# Mutational analysis of an antibody Fv against a Flavobacterium DUF1795 domain-containing protein

Target, the DUF1795 domain-containing protein (residues unprefixed): MEVNYAALKIAVPENYIAKSEFEIGNDLFSAQSMYLSSEMFYSNIKDQILAQMESQLPLTEIGTVTFKSKGEGFSGKKYKVNDYGYVIYASGIVNKQSLILNLGFRKEPKSNDDLDGLMKNFILF

Starting Fv (heavy chain H: and light chain L:, each numbered sequentially): VH: QVQLQESGGDLVKPGGSLRLSCAASGFTFSGYGMNWVRQAPGKGLEWLSSIGRKGSNTNYADSVKGRFTISRDNAKNSLYLQMNSLRAEDTAVYYCARLKFHEYFHYYYDYWGQGTLVTVSS VL: QSALTQPPSASGSPGQSVTISCTGTSSDVGYFYSVSWYQQHPGKAPKLMIYEVSERPSGVPDRFSGSKSGNTASLTVSGLQAEDEADYFCSSYAIIIPLVFGGGTKLTVL

Folding the sequences together gives this model.
Amino acid sequence: MEVNYAALKIAVPENYIAKSEFEIGNDLFSAQSMYLSSEMFYSNIKDQILAQMESQLPLTEIGTVTFKSKGEGFSGKKYKVNDYGYVIYASGIVNKQSLILNLGFRKEPKSNDDLDGLMKNFILF
Amino acid sequence: QVQLQESGGDLVKPGGSLRLSCAASGFTFSGYGMNWVRQAPGKGLEWLSSIGRKGSNTNYADSVKGRFTISRDNAKNSLYLQMNSLRAEDTAVYYCARLKFHEYFHYYYDYWGQGTLVTVSS
Amino acid sequence: QSALTQPPSASGSPGQSVTISCTGTSSDVGYFYSVSWYQQHPGKAPKLMIYEVSERPSGVPDRFSGSKSGNTASLTVSGLQAEDEADYFCSSYAIIIPLVFGGGTKLTVL
């Protein structure tokens, strides 16, 4: 099965479910993408969304992160989510599309060796 | 079992004030964001205000901003709405609702109180 | 504040199926956030019927189903029964605020 990510086709393996092109996951990993207009991307909306998430969800900030998504630079923050797992909330521009990535992991990824093939479509350290 | 019970609705004159309360039980109240939603007679649902788990990050609909104040007391498992400068158009049933998080970005109101009626009339 | 458009009314006879639509803009409903549906009988609090577009809470009969295509979500009530007569509201996450509601659909059972 294939879906679009930033207008690029990515393969979705059988062990994953694509609820839409904006949300792909399984028991160990989830990827949500939110596309913003250029005006929204360069406004404070990303900070407002994050503040809302931090206030509504049991998130504990554990650091900052930088990575590549389809070769383009992304930066953001890492969180521990109670006893659930970990979240990376980051933003960048891929294929001229401005977006936020919200990546959930059961286990915190420390390096590219912790990433499977689907994950590597969204994040490479 | 999750329960939410609003109280404090009353008949008030325009320009008056009321404080609504929502008592929560059956869940860890401090783990959830909370919201007020109202419904005017014969009308739809209108989101009014939200508050984060720790009592910060409040938001308000433009229709009530500056007049209404949301607050919570996690030690008392209670949510509040202070309503000042009331107008006839504020006449409605007021509900508190629990915001449910699921799989990171999935948000919905999974439990609602039964509502409390506020009537603003001369 | 309604960014979600619903028909004001819908109707069907007992045993039939009725579909209620909920249409948003491309920036709110169709890209990122799920849609939920609430049933409200007269004088009662709203009740969650569908979350995450198509999921049913425990205790909601399977004759209630939800779907989404593009910027339009749909609630389908099959095997229509008299107690299904109620108002139905859709809701979705707006980017900055937790949830916004559609204007509501009054479902009449004929």

All structures and outcomes reflect computational predictions of the interface, and none was measured in the laboratory.

## 1. H:G52N

H:G52N was predicted to be strongly deleterious relative to the starting Fv, which served as the template. This CDR-H2 glycine had grazed target residues S55 and Q56, and the mutant could not be placed reliably. There may have been too little room for a side chain.

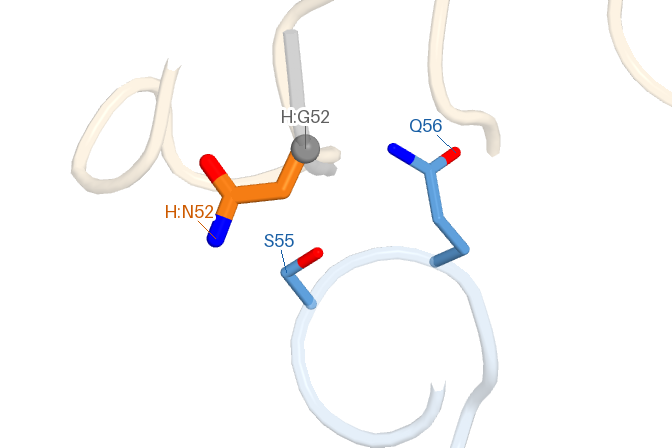
H:G52N overlaid on the template pose near S55 and Q56, with the old residue gray, the new one orange and the target's residues blue. These views use one predicted model apiece and draw its polar contacts as dashes; the text follows the consensus of the predictions, so the two can differ.

## 2. H:Y109F

Predicted binding was essentially unchanged by H:Y109F, which was not retained. Neither ring made a persistent target contact from this CDR-H3 position, so the hydroxyl apparently mattered little.

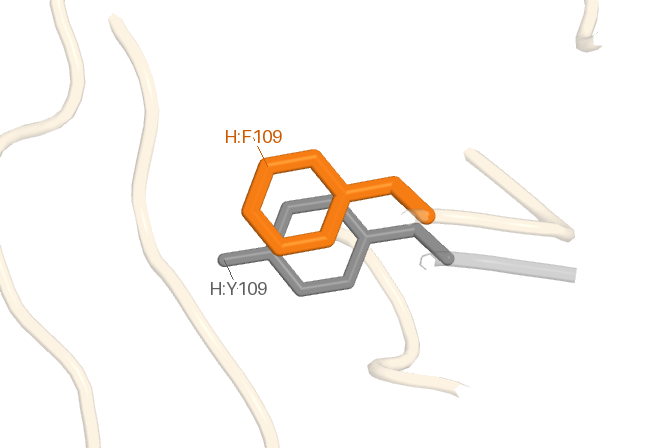
H:Y109F, with no target residue near enough to be drawn.

## 3. L:Y31D

L:Y31D was disfavored by the calculation. The CDR-L1 tyrosine had rested against F22, whereas the mutant's pose was uncertain. A short, negatively charged side chain was probably a poor partner for that aromatic ring.

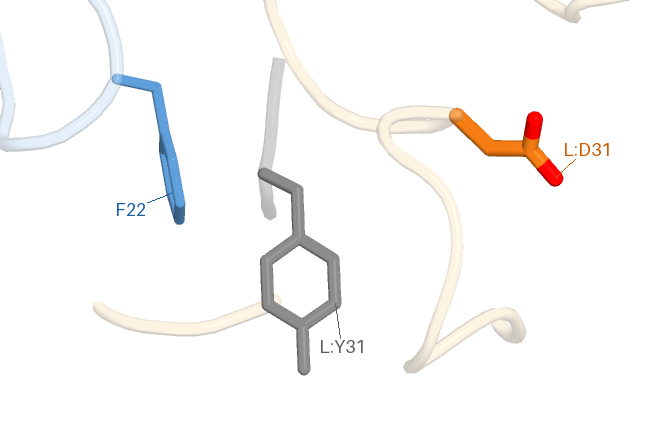
L:Y31D overlaid on the template pose beside F22.

## 4. H:L99R

H:L99R was predicted to impair binding severely. The CDR-H3 leucine had packed against Q56, and no dependable pose emerged with arginine. The longer, charged side chain may have been hard to accommodate there.

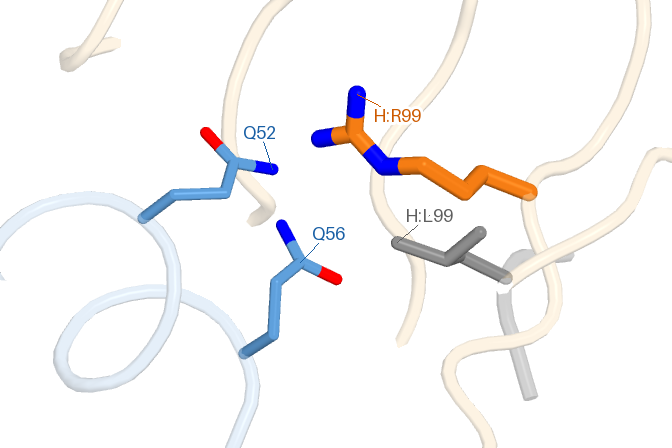
H:L99R near Q52 and Q56.

## 5. H:R53K + L:I95R

With H:R53K + L:I95R, predicted binding was reduced. H:R53 in CDR-H2 had hydrogen-bonded to the backbone of S55 and L57 and lain against Q56 and L57, while L:I95 in CDR-L3 had contacted M40 and I49. Placing a charge on that nonpolar patch was a plausible cost, but the pose was unreliable and neither mutation was tested alone.

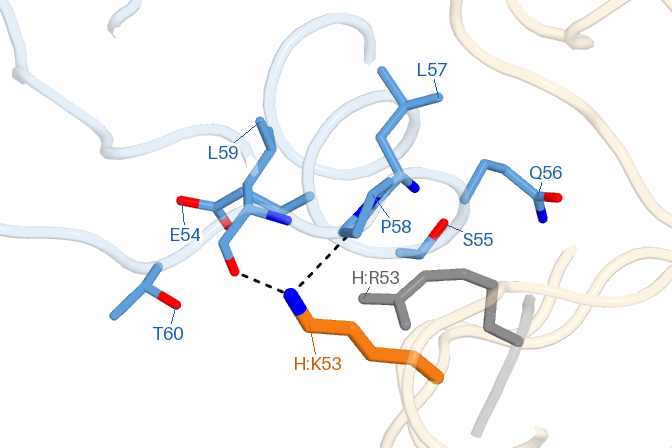
H:R53K beside the target segment from E54 to T60.

## 6. H:N57F

H:N57F was predicted to be highly beneficial, and this mutant became the template. The CDR-H2 asparagine had formed hydrogen bonds with Q52, S55 and the backbone of A51. Phenylalanine instead packed across the same helical residues, and L:Y93 gained a hydrogen bond to Q52. Covering this helix face with a broad ring probably outweighed polar bonds that must compete with water.

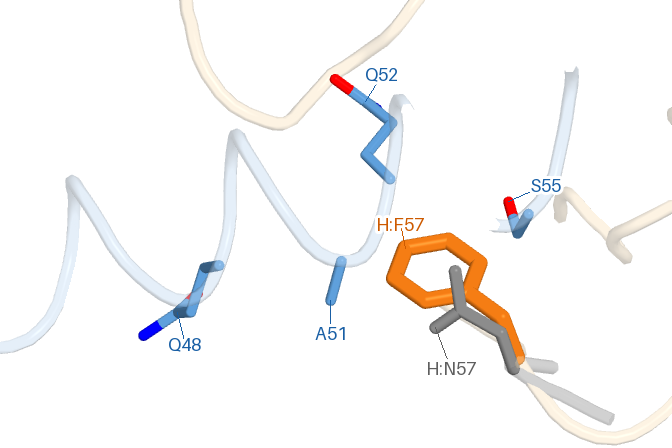
H:N57F beside Q48, A51, Q52 and S55.

## 7. H:G33N + H:F57L

The calculation strongly disfavored H:G33N + H:F57L. In the template, the backbone of H:G33 in CDR-H1 had hydrogen-bonded to Q56, and H:F57 had covered A51, Q52 and S55. The mutant had no well-defined pose. Crowding near Q56, loss of the flat ring, or both could have been responsible.

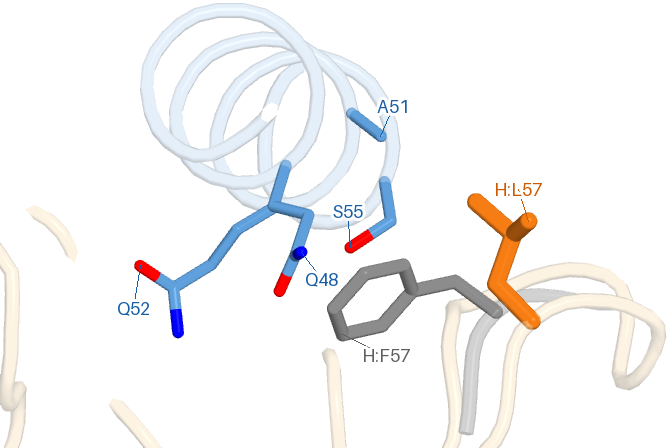
H:F57L overlaid on the template pose near Q48, A51, Q52 and S55.

## 8. H:Y104W + L:Y31R

H:Y104W + L:Y31R was predicted to improve binding, and both mutations were carried forward. In CDR-H3, H:Y104 had hydrogen-bonded to S30 and Q32 and touched target G104. Tryptophan occupied a more hydrophobic site formed by Q32, S33, M34, I49, Y89, I100 and N102. L:R31 preserved the tyrosine's packing against F22 and Y35, but not its bond to the Y35 backbone.

L:Y33 now bonded to that backbone, and H:E103 to Q32, while the contacts of H:G33 with Q56, H:F101 with M53 and H:F105 with Y89 lapsed. Burial of the tryptophan was a reasonable explanation, although its contribution could not be separated from the arginine's.

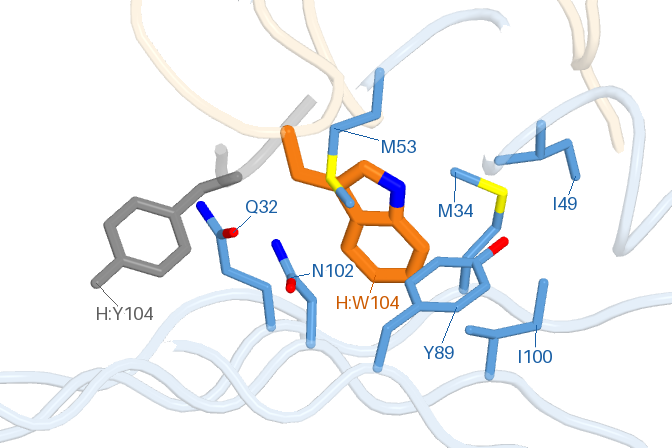
H:Y104W among Q32, M34, I49, M53, Y89, I100 and N102.

## 9. L:Y93M

L:Y93M was predicted to be damaging. Methionine maintained this CDR-L3 position's contact with M34 but lost the hydrogen bond to Q52, and L:I96 lost its packing against I49 and its own bond to Q52. H:G33 regained its bond to Q56, yet the result suggested that the tyrosine helped to seat CDR-L3.

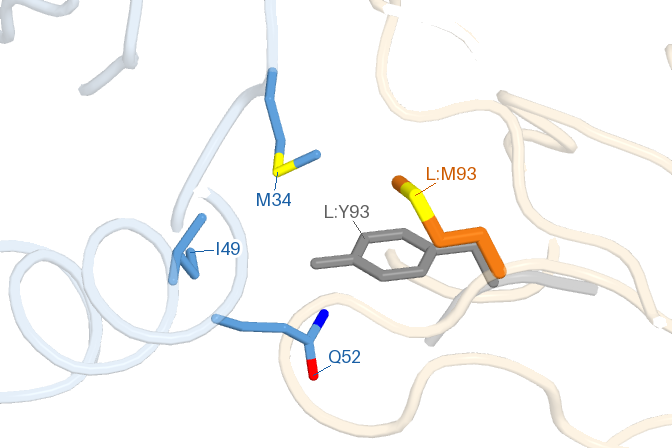
L:Y93M near M34, I49 and Q52.

## 10. H:W104F

Predicted binding was improved by H:W104F, which entered the template. Phenylalanine stayed in the tryptophan's site, exchanging I49 for M53. H:F101 also reached M53, H:E103 packed against Q32, and H:Y107 left Q56 and replaced L:Y93 as a hydrogen-bond partner of Q52. H:R53 lost its bond to the L57 backbone. The smaller, wholly nonpolar ring seemed to fit the site better.

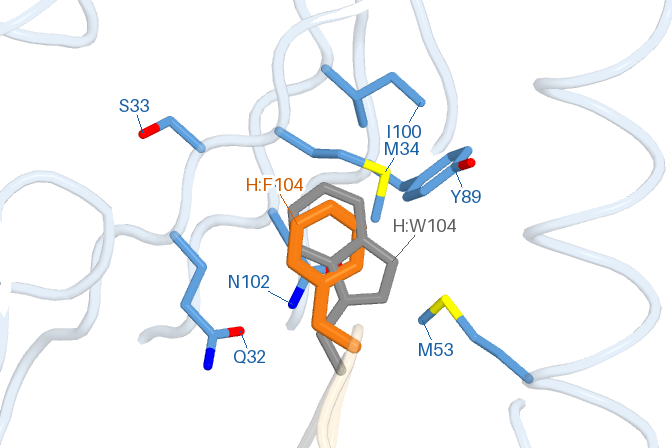
H:W104F among Q32, S33, M34, M53, Y89, I100 and N102.

## 11. H:G33W

H:G33W was predicted to be severely deleterious. The glycine backbone had bonded to Q56 in the template, whereas tryptophan packed against Q52 and Q56. Meanwhile, H:R53 lost its backbone pairing with S55, H:F57 left S55 and H:F104 left Y89, though it gained a backbone bond to Q32. The added bulk probably displaced neighboring contacts, consistent with the earlier mutant containing H:G33N.

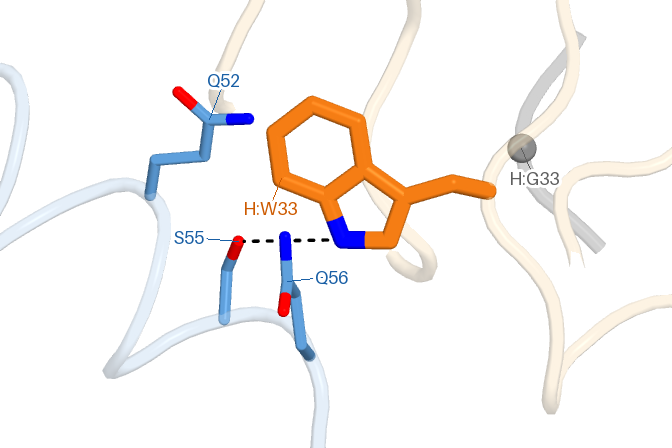
H:G33W beside Q52, S55 and Q56.

## 12. L:Y33N

L:Y33N greatly reduced predicted binding. The CDR-L1 tyrosine had contacted F22 and M34 and hydrogen-bonded to the Y35 backbone, whereas asparagine only brushed K19, S20 and E23. L:R31 took over the bond and L:F32 reached M34, but CDR-L3 lost contacts with L36 and Q52. Asparagine apparently lacked the reach and aromatic surface that this site favored.

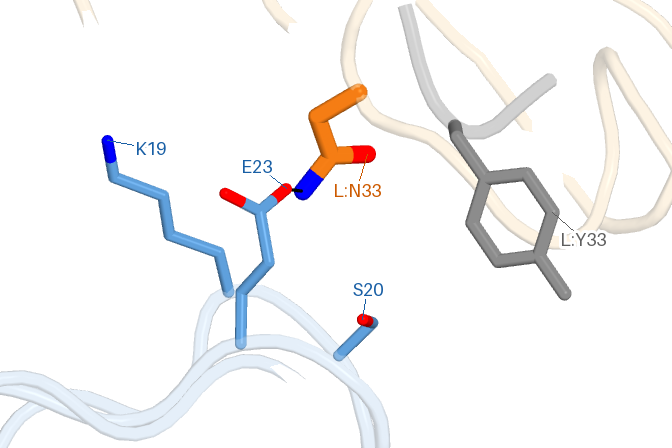
L:Y33N near K19, S20 and E23, with the template overlaid on the mutant pose.

## 13. H:H106N

H:H106N was predicted to be neutral and was not adopted. Asparagine kept the CDR-H3 histidine's hydrogen bond to E23 without its packing, suggesting that a polar partner sufficed. Other changes were mixed: H:F105 reached F22, L:I95 left L36, and L:E52 formed a salt bridge with K19 while approaching the like-charged E23.

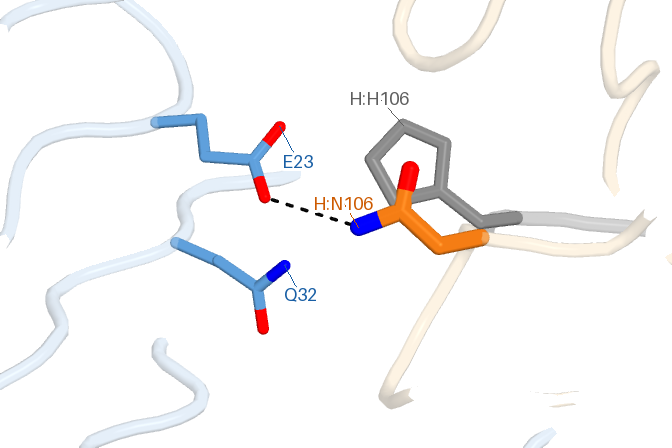
H:H106N near E23 and Q32.

## 14. L:I95V

L:I95V was predicted to be tolerated without clear gain, so the template kept isoleucine. Valine still contacted I45 and I49 but traded M34 and L36 for M40. Its backbone bonded to Q52, while H:Y107 and L:I96 lost their bonds to that residue. The nonpolar patch appeared to accept either branched side chain.

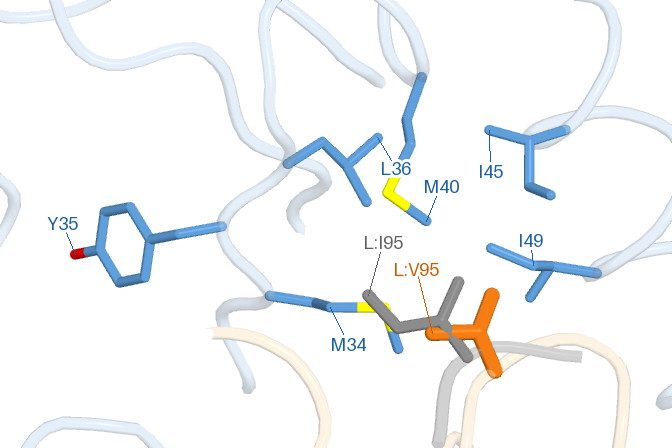
L:I95V among M34, Y35, L36, M40, I45 and I49.

## 15. H:F105K + L:D28E

H:F105K + L:D28E was predicted to be highly damaging. H:F105 in CDR-H3 had lain against Q32 and M34, whereas L:D28 in CDR-L1 had only skimmed M40. Replacing the ring with a charge seemed the likelier cause, but the mutations were not separated and the complex could not be modelled with confidence.

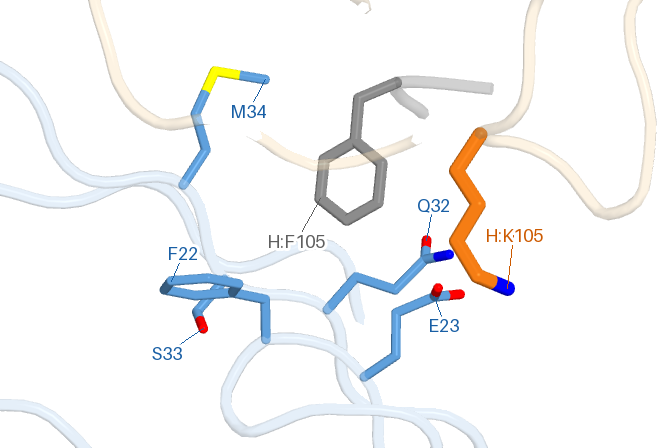
H:F105K overlaid on the template pose near F22, E23, Q32, S33 and M34.

## 16. H:Y107F

H:Y107F left predicted binding about unchanged and was not carried forward. This CDR-H3 ring lost its hydrogen bond to Q52 but still packed there and also reached Q56, while L:I95 withdrew from I45. The hydroxyl therefore appeared dispensable.

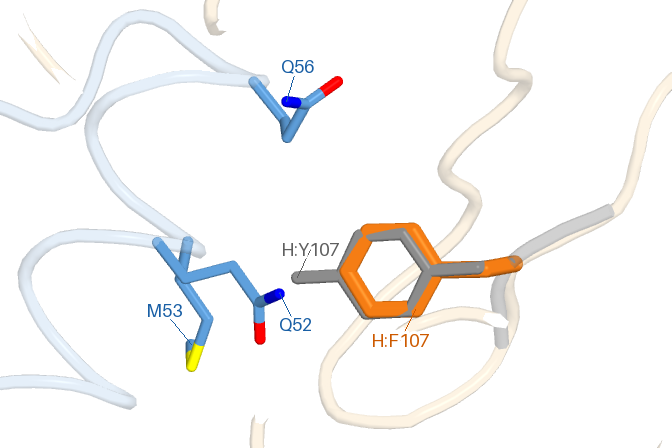
H:Y107F beside Q52, M53 and Q56.

## 17. H:R53N + H:L99M

H:R53N + H:L99M was heavily disfavored by the calculation. H:R53 had bonded to the backbone of S55 and Q56 and extended along Q56, L57 and P58, whereas H:L99 had made only marginal contact with Q56. No reliable pose was obtained. Loss of the arginine's reach may have dominated, although an effect of the methionine could not be excluded.

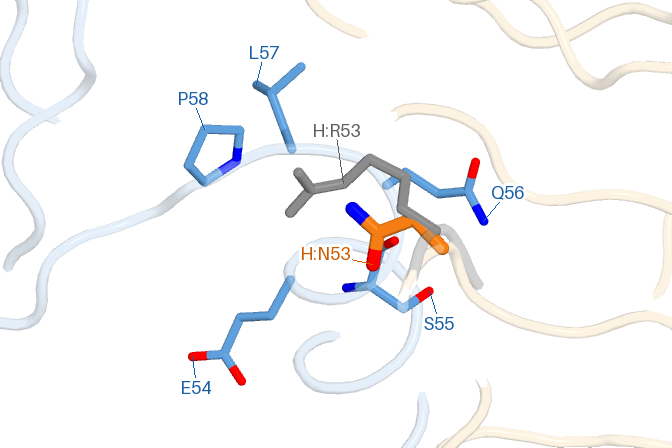
H:R53N overlaid on the template pose beside the target segment from E54 to P58.

## The resulting design and the target's preferences

The best design was mutant 10, which differed from the start by H:N57F + H:Y104F + L:Y31R. Its predicted binding was greatly improved over that of the starting Fv, and its interface was modelled with confidence.

Final Fv: VH: QVQLQESGGDLVKPGGSLRLSCAASGFTFSGYGMNWVRQAPGKGLEWLSSIGRKGSFTNYADSVKGRFTISRDNAKNSLYLQMNSLRAEDTAVYYCARLKFHEFFHYYYDYWGQGTLVTVSS VL: QSALTQPPSASGSPGQSVTISCTGTSSDVGRFYSVSWYQQHPGKAPKLMIYEVSERPSGVPDRFSGSKSGNTASLTVSGLQAEDEADYFCSSYAIIIPLVFGGGTKLTVL

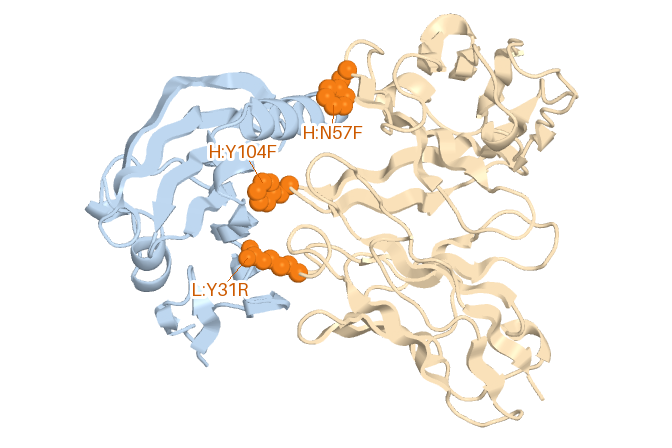
The final complex, with the target pale blue, the binder pale orange and the side chains that differ from the start as orange spheres.

The predictions favored an interface carried largely by aromatic rings: phenylalanine at H:57 over the helix bearing A51, Q52 and S55, phenylalanine at H:104 among M34, M53, Y89 and I100, and tyrosines at L:33 and L:93 beside M34. They also supported keeping H:R53 along the end of the helix and H:F105 against Q32 and M34, although that evidence came only from paired mutations.

Other positions allowed more latitude. The calculation accepted isoleucine or valine at L:95, histidine or asparagine at H:106, and tyrosine or phenylalanine at H:107 and H:109. At L:31, both tyrosine and arginine packed against F22, but a separate benefit of arginine was not established.

The predictions argued against aspartate at L:31, arginine at H:99 and, less certainly, positive charges on the nonpolar contacts of L:95 and H:105. At H:33 and H:52, where the binder approached Q56, they favored keeping glycine over the larger residues tried.